Interviewer: The target is a DUF2218 domain-containing protein: MTFDIVALCREQPGPGAMLAAMRAAGAELRVNTIDEAQLIQLYHEDGRLMMTTEGARLVQVRGEVRRLLGFDEDVPHPVWWVETRAPGGDPEAEAAARRFTQALVTTSGGVSWSTR

The starting design is a 63-residue minibinder: MIVNMRFKGYGSYEEVLESIKKYLDLKIEEEKEEPVNDNYIIIYMLFTDKDGDKWILTVLIEI

Predicted complex (target, then binder):
């Protein structure tokens, strides 16, 4: 069971926006990158996985966000989609994923969507 | 902290650095830009932020 959260960004998050978001998620979290840098994982110092985020992808098809998420008010078009997942039932992990995503929205524009 | 990232649309060390400087105060310790082939550039950066944390950053740029 996971907590899913998506940053729906007006502009592609650049290297700086991504680093700032990682810091916002938690300055003490440890970073691992896999799958040719397409997946970034943040771990707690105790070793548990806090969140996984995927590299930004551009959604250019009109109506696709509404089809996938059920809403599209205030969603940019085209939109840069950054999907993040955290373990469900871990409030600290969910909070880290929310801080990460809010930082992306703040730096890169747009809105967010989450399963809770 | 060791971070590897991959991007399209950035084409130089200067663009990557400017992106980072928008959000982080940093002191560059080492940097290198190296073409991999006609389709990729690798940027390596070692820097220290204002809180004293060290970052080892590798950015793979698709051209």
């Amino acid at each position: 069971m996971t907590f899913d959260i998506v940053a729906l960004c007006r502009e592609q998050p650049g290297p700086g926006a991504m680093l700032a978001a990682m810091r916002a998620a938690g300055a003490e979290l440890r970073v691992n990158t896999i799958d040719e840098a397409q997946l970034i994982q943040l771990y707690h110092e105790d070793g548990r996985l806090m969140m996984t985020t995927e590299g930004a992808r551009l959604v250019q098809v009109r109506g696709e966000v509404r089809r996938l998420l059920g809403f599209d008010e205030d969603v940019p078009h085209p939109v840069w989609w950054v999907e993040t997942r955290a373990p469900g039932g871990d409030p600290e992990a969910e909070a880290a994923a929310r801080r990460f995503t809010q930082a992306l929205v703040t730096t890169s524009g747009g809105v967010s969507w989450s399963t809770r | 902290m060791i971070v590897n990232m991959r991007f399209k649309g950035y084409g130089s060390y200067e663009e990557v650095l400017e992106s980072i400087k928008k959000y982080l105060d940093l002191k560059i310790e080492e940097e290198k830009e190296e073409p991999v082939n006609d389709n990729y550039i690798i940027i390596y950066m070692l820097f220290t932020d204002k809180d004293g944390d060290k970052w080892i950053l590798t950015v793979l740029i698709e051209i």

Where do they meet?

Designer: Mainly along a target helix bearing Pro15, Gly16, Leu19, Ala20, Met22 and Arg23, which the binder covers with its helix and sheet. The binder's first strand also reaches target Val31, Thr33 and Glu36. All structures and binding outcomes here are computed, with no measurements behind them.

Interviewer: Does mutating the binder with M5A+Y23H compromise binding relative to the start, our reference?

Designer: Yes, it is predicted to, and no reliable pose emerges. Binder Met5 normally covers target Pro15, Met18 and Leu19, while binder Tyr23 lies against target Gly16, Ala17, Ala20 and Thr107. Shrinking both probably buries less surface.

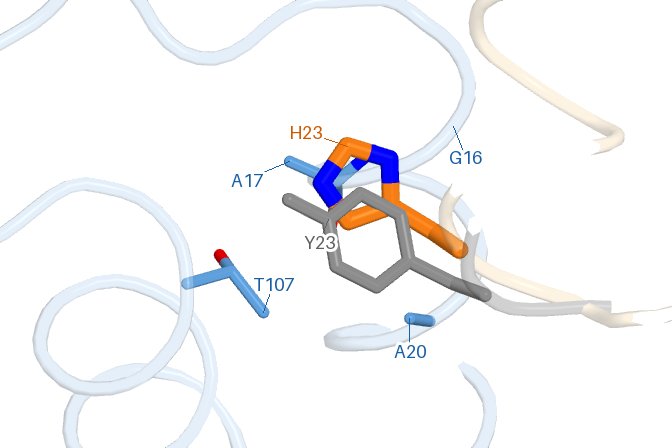
Y23H beside target Gly16, Ala17, Ala20 and Thr107, with the old side chain gray, the new one orange and target residues blue. These views use one predicted model apiece and draw its polar contacts as dashes; the text goes by what most predictions agree on, which may be fewer bonds.

Interviewer: What is the net effect of G9I+K21R?

Designer: A large predicted loss, with no dependable pose. Neither original residue steadily touches the target, so contacts don't explain it. The binder's loop may need glycine's flexibility.

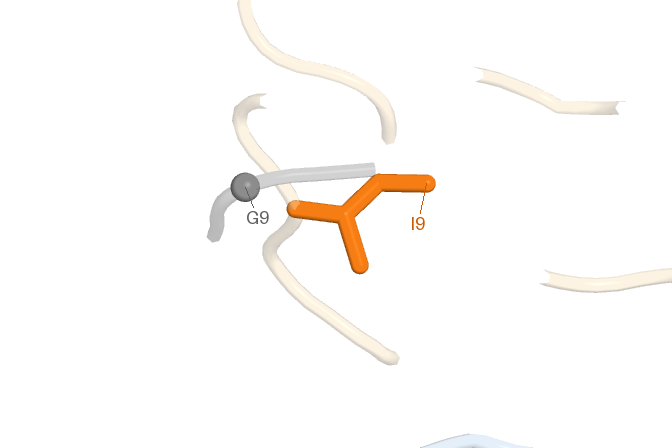
G9I, overlaid on the reference pose, with no target residue close enough to draw.

Interviewer: So if I introduce R6F+Y10D, does binding go down?

Designer: Yes, predicted binding drops sharply, and the placement becomes uncertain. Phenylalanine cannot reproduce binder Arg6's salt bridge to target Glu36, and aspartate lacks the ring that binder Tyr10 rests on target Gly14 and Pro15. Either could matter.

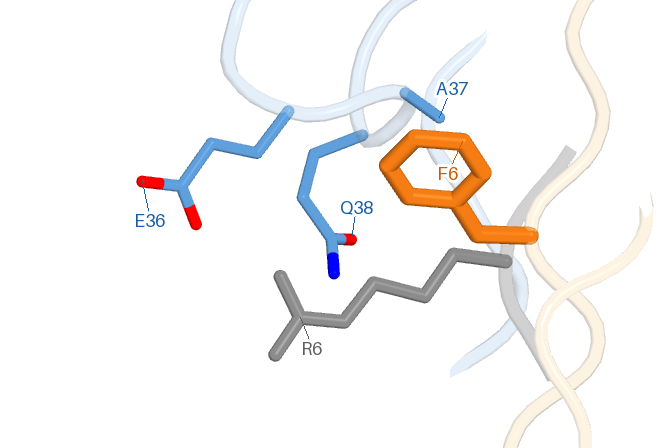
R6F, overlaid on the reference pose, near target Glu36, Ala37 and Gln38.

Interviewer: Would Y10K+S19E disrupt binding?

Designer: Yes, modelled binding suffers, without a settled pose. The Tyr10 ring goes again, along with binder Ser19, which touches target Pro15 and hydrogen-bonds to the Gly16 backbone. Long, charged replacements may fit this helix tip poorly.

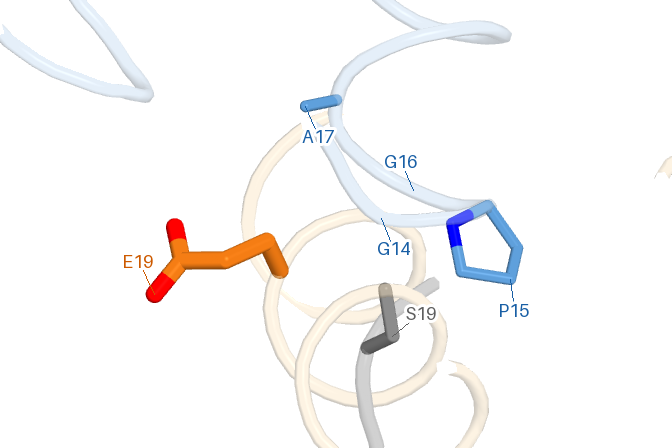
S19E, overlaid on the reference pose, near target Gly14 through Ala17.

Interviewer: Does V16L+W55Q weaken the interaction?

Designer: Yes, greatly, in a prediction that leaves the pose unresolved. In the reference, binder Val16 meets target Pro15 and binder Trp55 meets target Leu19. Leucine may crowd the first contact, while glutamine offers less nonpolar surface for the second.

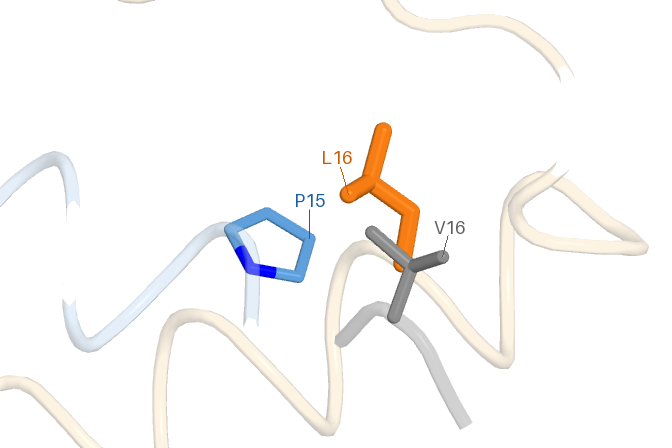
V16L beside target Pro15.

Interviewer: What is your best estimate for Y10K+D25E: stronger, weaker or preserved binding?

Designer: Much weaker, by this estimate, with no trustworthy pose. Binder Asp25 has no steady target contact, so suspicion falls on losing Tyr10's packing, though the pair doesn't isolate it.

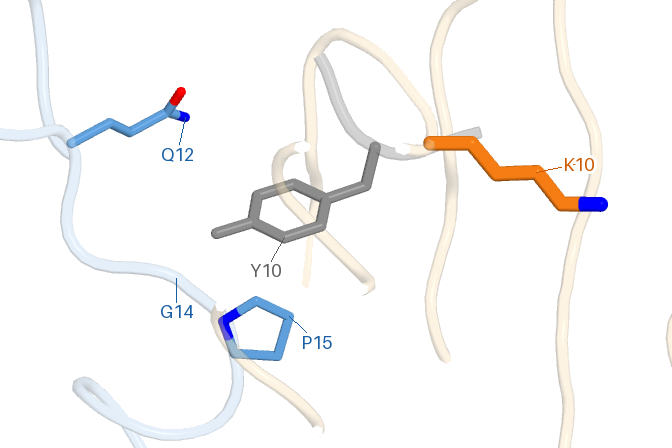
Y10K, overlaid on the reference pose, near target Gln12, Gly14 and Pro15.

Interviewer: Does Y10K+T58R compromise binding?

Designer: Yes, computed binding falls and the placement is unclear. Binder Thr58 makes no consistent target contact. Y10K has now lost with three different partners, suggesting that lysine poorly replaces a ring against target Pro15.

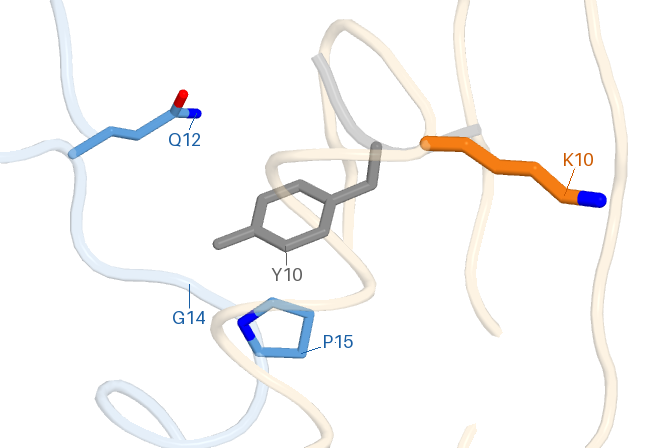
Y10K in this variant, overlaid on the reference pose, near target Gln12, Gly14 and Pro15.

Interviewer: What is the net effect of F7N+S19V?

Designer: A large predicted loss, without a reliable pose. Asparagine removes binder Phe7's ring from target Gly14 and Pro15, and valine lacks binder Ser19's hydroxyl. Both packing and hydrogen bonding plausibly suffer.

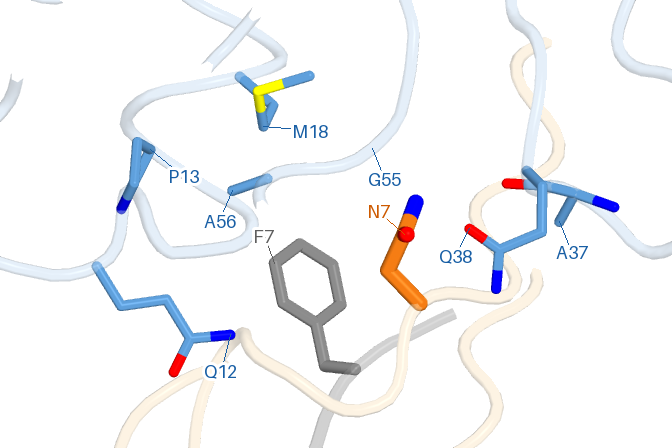
F7N, overlaid on the reference pose, with target residues including Gln12, Pro13 and Met18.

Interviewer: If I introduce S19D+T58A, does binding go down?

Designer: Yes, it drops in the prediction. Binder Asp19 keeps serine's contacts and adds target Gly14, while position 58 still has no steady contact. Binder Met1 gains packing, but binder Asn4 loses its hydrogen bond to target Thr33, and binder Tyr10 and Tyr23 lose target Gly14 and Ala20, respectively. Those losses may outweigh the gains.

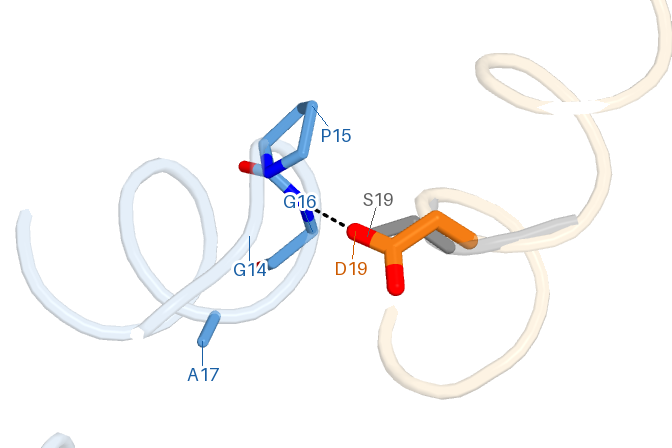
S19D beside target Gly14 through Ala17.

Interviewer: Would I2K+Y10D disrupt binding?

Designer: Yes, severe disruption is predicted, with no clear pose. Binder Ile2 only grazes target Val31, so trading Tyr10's ring for a charge seems the likelier cause, though lysine could also unsettle the strand.

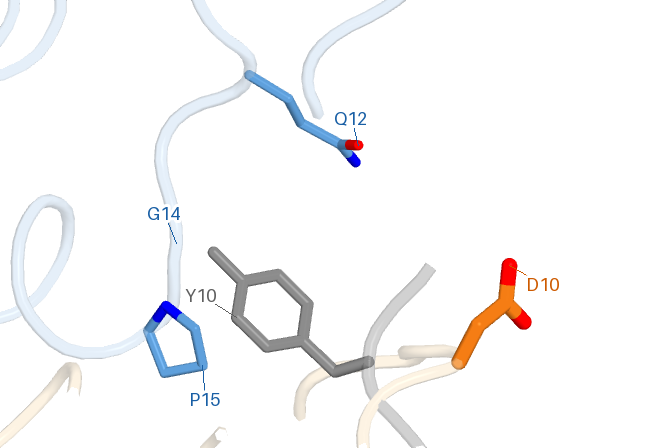
Y10D near target Gln12, Gly14 and Pro15.

Interviewer: Does S19D+L57V weaken the interaction?

Designer: No, the modelled interaction tightens, and this variant becomes the reference. Binder Val57 settles against target Leu19, which Leu57 only brushed. Binder Asp19 retains target Pro15 and the Gly16 backbone hydrogen bond; aspartate generally suits the exposed amides at a helix's start. Binder Tyr10 and Tyr23 again lose target Gly14 and Ala20. Since S19D lost alongside T58A, its partner evidently matters, but neither mutation is tested alone.

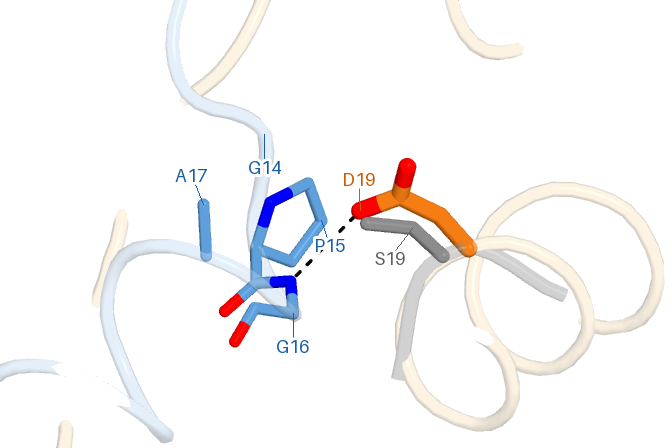
S19D in this variant beside target Gly14 through Ala17.

Interviewer: On that reference, do you estimate that M5A+Y23H strengthens, weakens or preserves binding?

Designer: It weakens it greatly, by this estimate. Binder His23 keeps tyrosine's partners, but Ala5 gives up target Pro15 and Met18 and scarcely reaches Leu19. Binder Phe7 and Leu24 gain contacts, while the first strand loses others, including its hydrogen bond to target Thr33. That suggests methionine helps seat the strand.

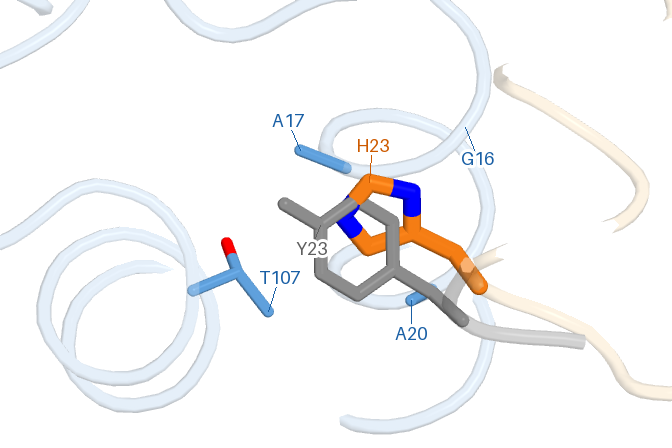
Y23H beside target Gly16, Ala17, Ala20 and Thr107.

Interviewer: Does V3F+F7K compromise binding?

Designer: Yes, heavily in the prediction, and the pose is uncertain. Binder Val3 sits among target Leu19, Met22 and Val31, where phenylalanine may be too bulky. Lysine meanwhile removes the ring covering target Gly14 and Pro15.

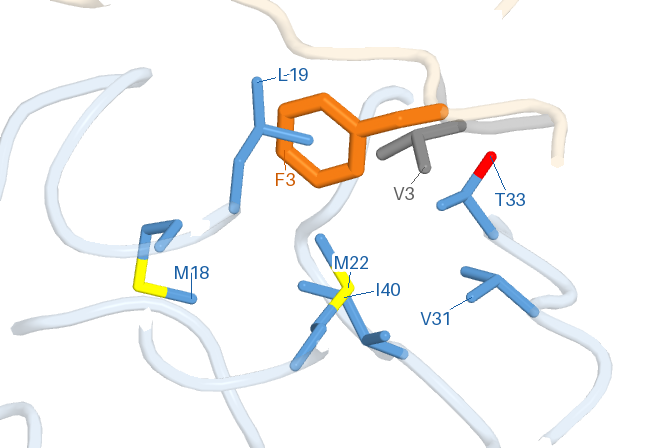
V3F among target residues including Leu19, Met22 and Val31.

Interviewer: What is the net effect of K8N+G9P?

Designer: A large computed loss. Neither loop position steadily contacts the target before or after. Binder Val3 loses target Val31, although a potential repulsion between binder Lys50 and target Arg23 also disappears. The contacts explain little; as with isoleucine, replacing Gly9 may distort the loop.

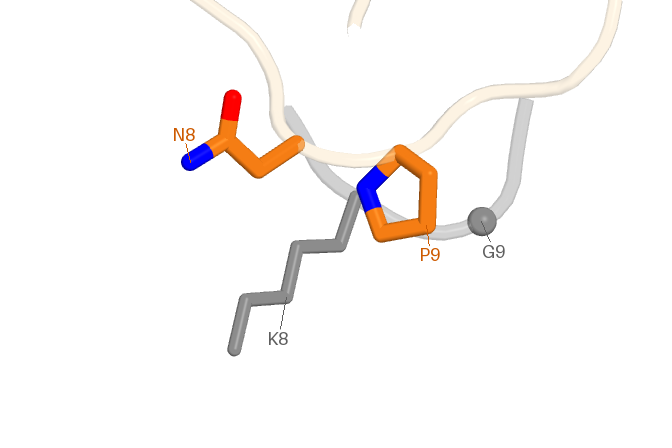
K8N+G9P, with no target residue close enough to draw.

Interviewer: So if I introduce V3A+Y23R, does binding go down?

Designer: Yes, predicted binding falls steeply. Binder Ala3 loses target Val31 and only skims Leu19 and Met22. The binder's new arginine hydrogen-bonds to the backbone of target Thr107 but loses Ala17. That bond and some added packing elsewhere apparently cannot compensate.

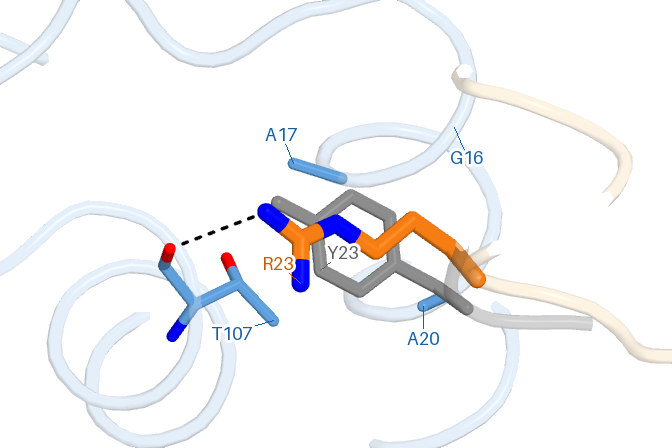
Y23R beside target Gly16, Ala17, Ala20 and Thr107.

Interviewer: Would F7L+Y10R disrupt binding?

Designer: Yes, modelled binding is badly disrupted. Binder Leu7 keeps target Pro15 but loses Gly14, and binder Arg10 makes no lasting contact. Binder Val16 and Asp19 also come off target Pro15, suggesting that the two rings help organize the enclosure around it.

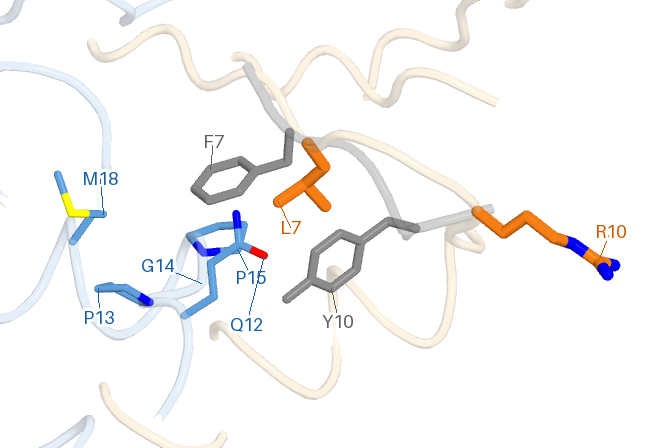
F7L+Y10R near target Gln12 through Pro15 and Met18.

Interviewer: Does F7W+D51E weaken the interaction?

Designer: Yes, it is predicted to be far weaker. Binder Trp7 adds target Pro13 and Met18, but binder Glu51 merely touches target Arg23, where Asp51 formed a salt bridge. Binder Asn4 also loses packing against target Thr33. The lost bridge or a strand displaced by the larger ring could be responsible.

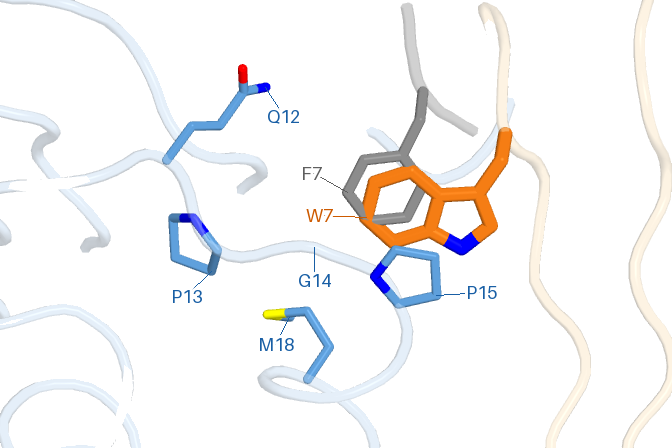
F7W beside target Gln12 through Pro15 and Met18.

Interviewer: Could you estimate whether R6K+L24F strengthens, weakens or preserves binding?

Designer: It strengthens it, by this estimate, and both mutations are kept. Binder Lys6 preserves the salt bridge to target Glu36. Binder Phe24 spans target Leu19, Ala20 and Arg23, where the reference's leucine reaches only Leu19, and binder Tyr23 regains target Ala20. Broader coverage of the helix is a plausible cause, though the two mutations aren't separated.

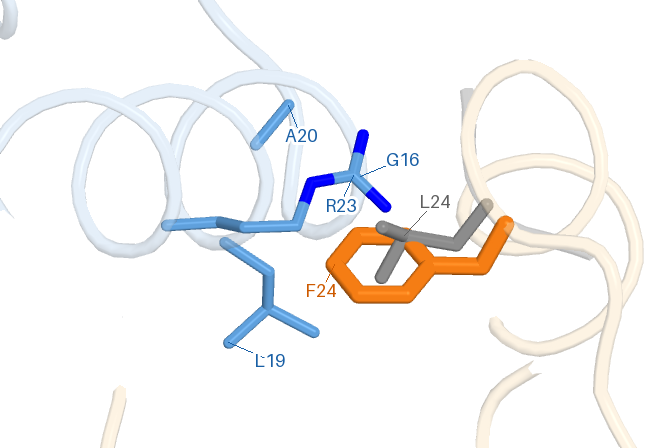
L24F beside target Gly16, Leu19, Ala20 and Arg23.

Interviewer: Which design is best overall?

Designer: The one carrying R6K+S19D+L24F+L57V, predicted to bind far better than the start, with a confidently modelled interface: MIVNMKFKGYGSYEEVLEDIKKYFDLKIEEEKEEPVNDNYIIIYMLFTDKDGDKWIVTVLIEI

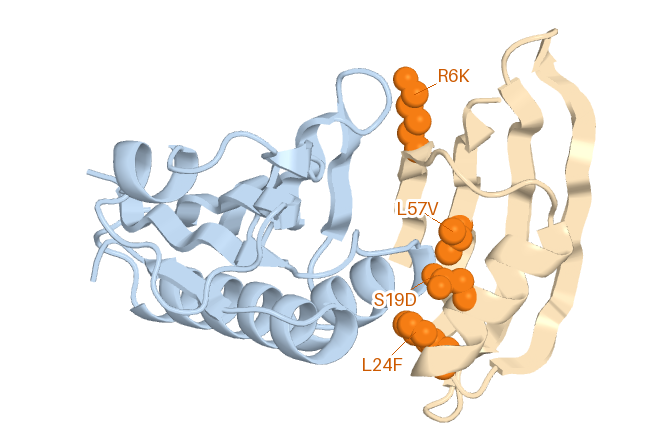
The final complex, with the target pale blue, the binder pale orange and side chains that differ from the start as orange spheres.

Interviewer: What does this target want from a binder?

Designer: The predictions favor fitted, largely nonpolar cover over target Pro15 and Leu19. Around the proline, the binder places aromatic Phe7 and Tyr10 with aliphatic Met5, Val16 and Ile20. Around the leucine, it places compact Val3 and Val57 with aromatic Phe24, Phe47 and Trp55. Binder Tyr23 covers the small target residues Gly16, Ala17 and Ala20, and binder Met1 extends the packing to target Met22 and Val31.

At the edges, they favor hydrogen bonds from binder Asn4 to target Thr33 and from a short polar residue at binder position 19 to the target Gly16 backbone, plus a positive charge at binder position 6 for target Glu36. The starting salt bridges to target Arg23 are absent from the final interface, so they may be dispensable.

They argue against shrinking binder Met5, resizing Val3, replacing Gly9, or trading the interface rings for charged or small polar side chains. Because the mutations come in pairs, each single-position preference remains an inference.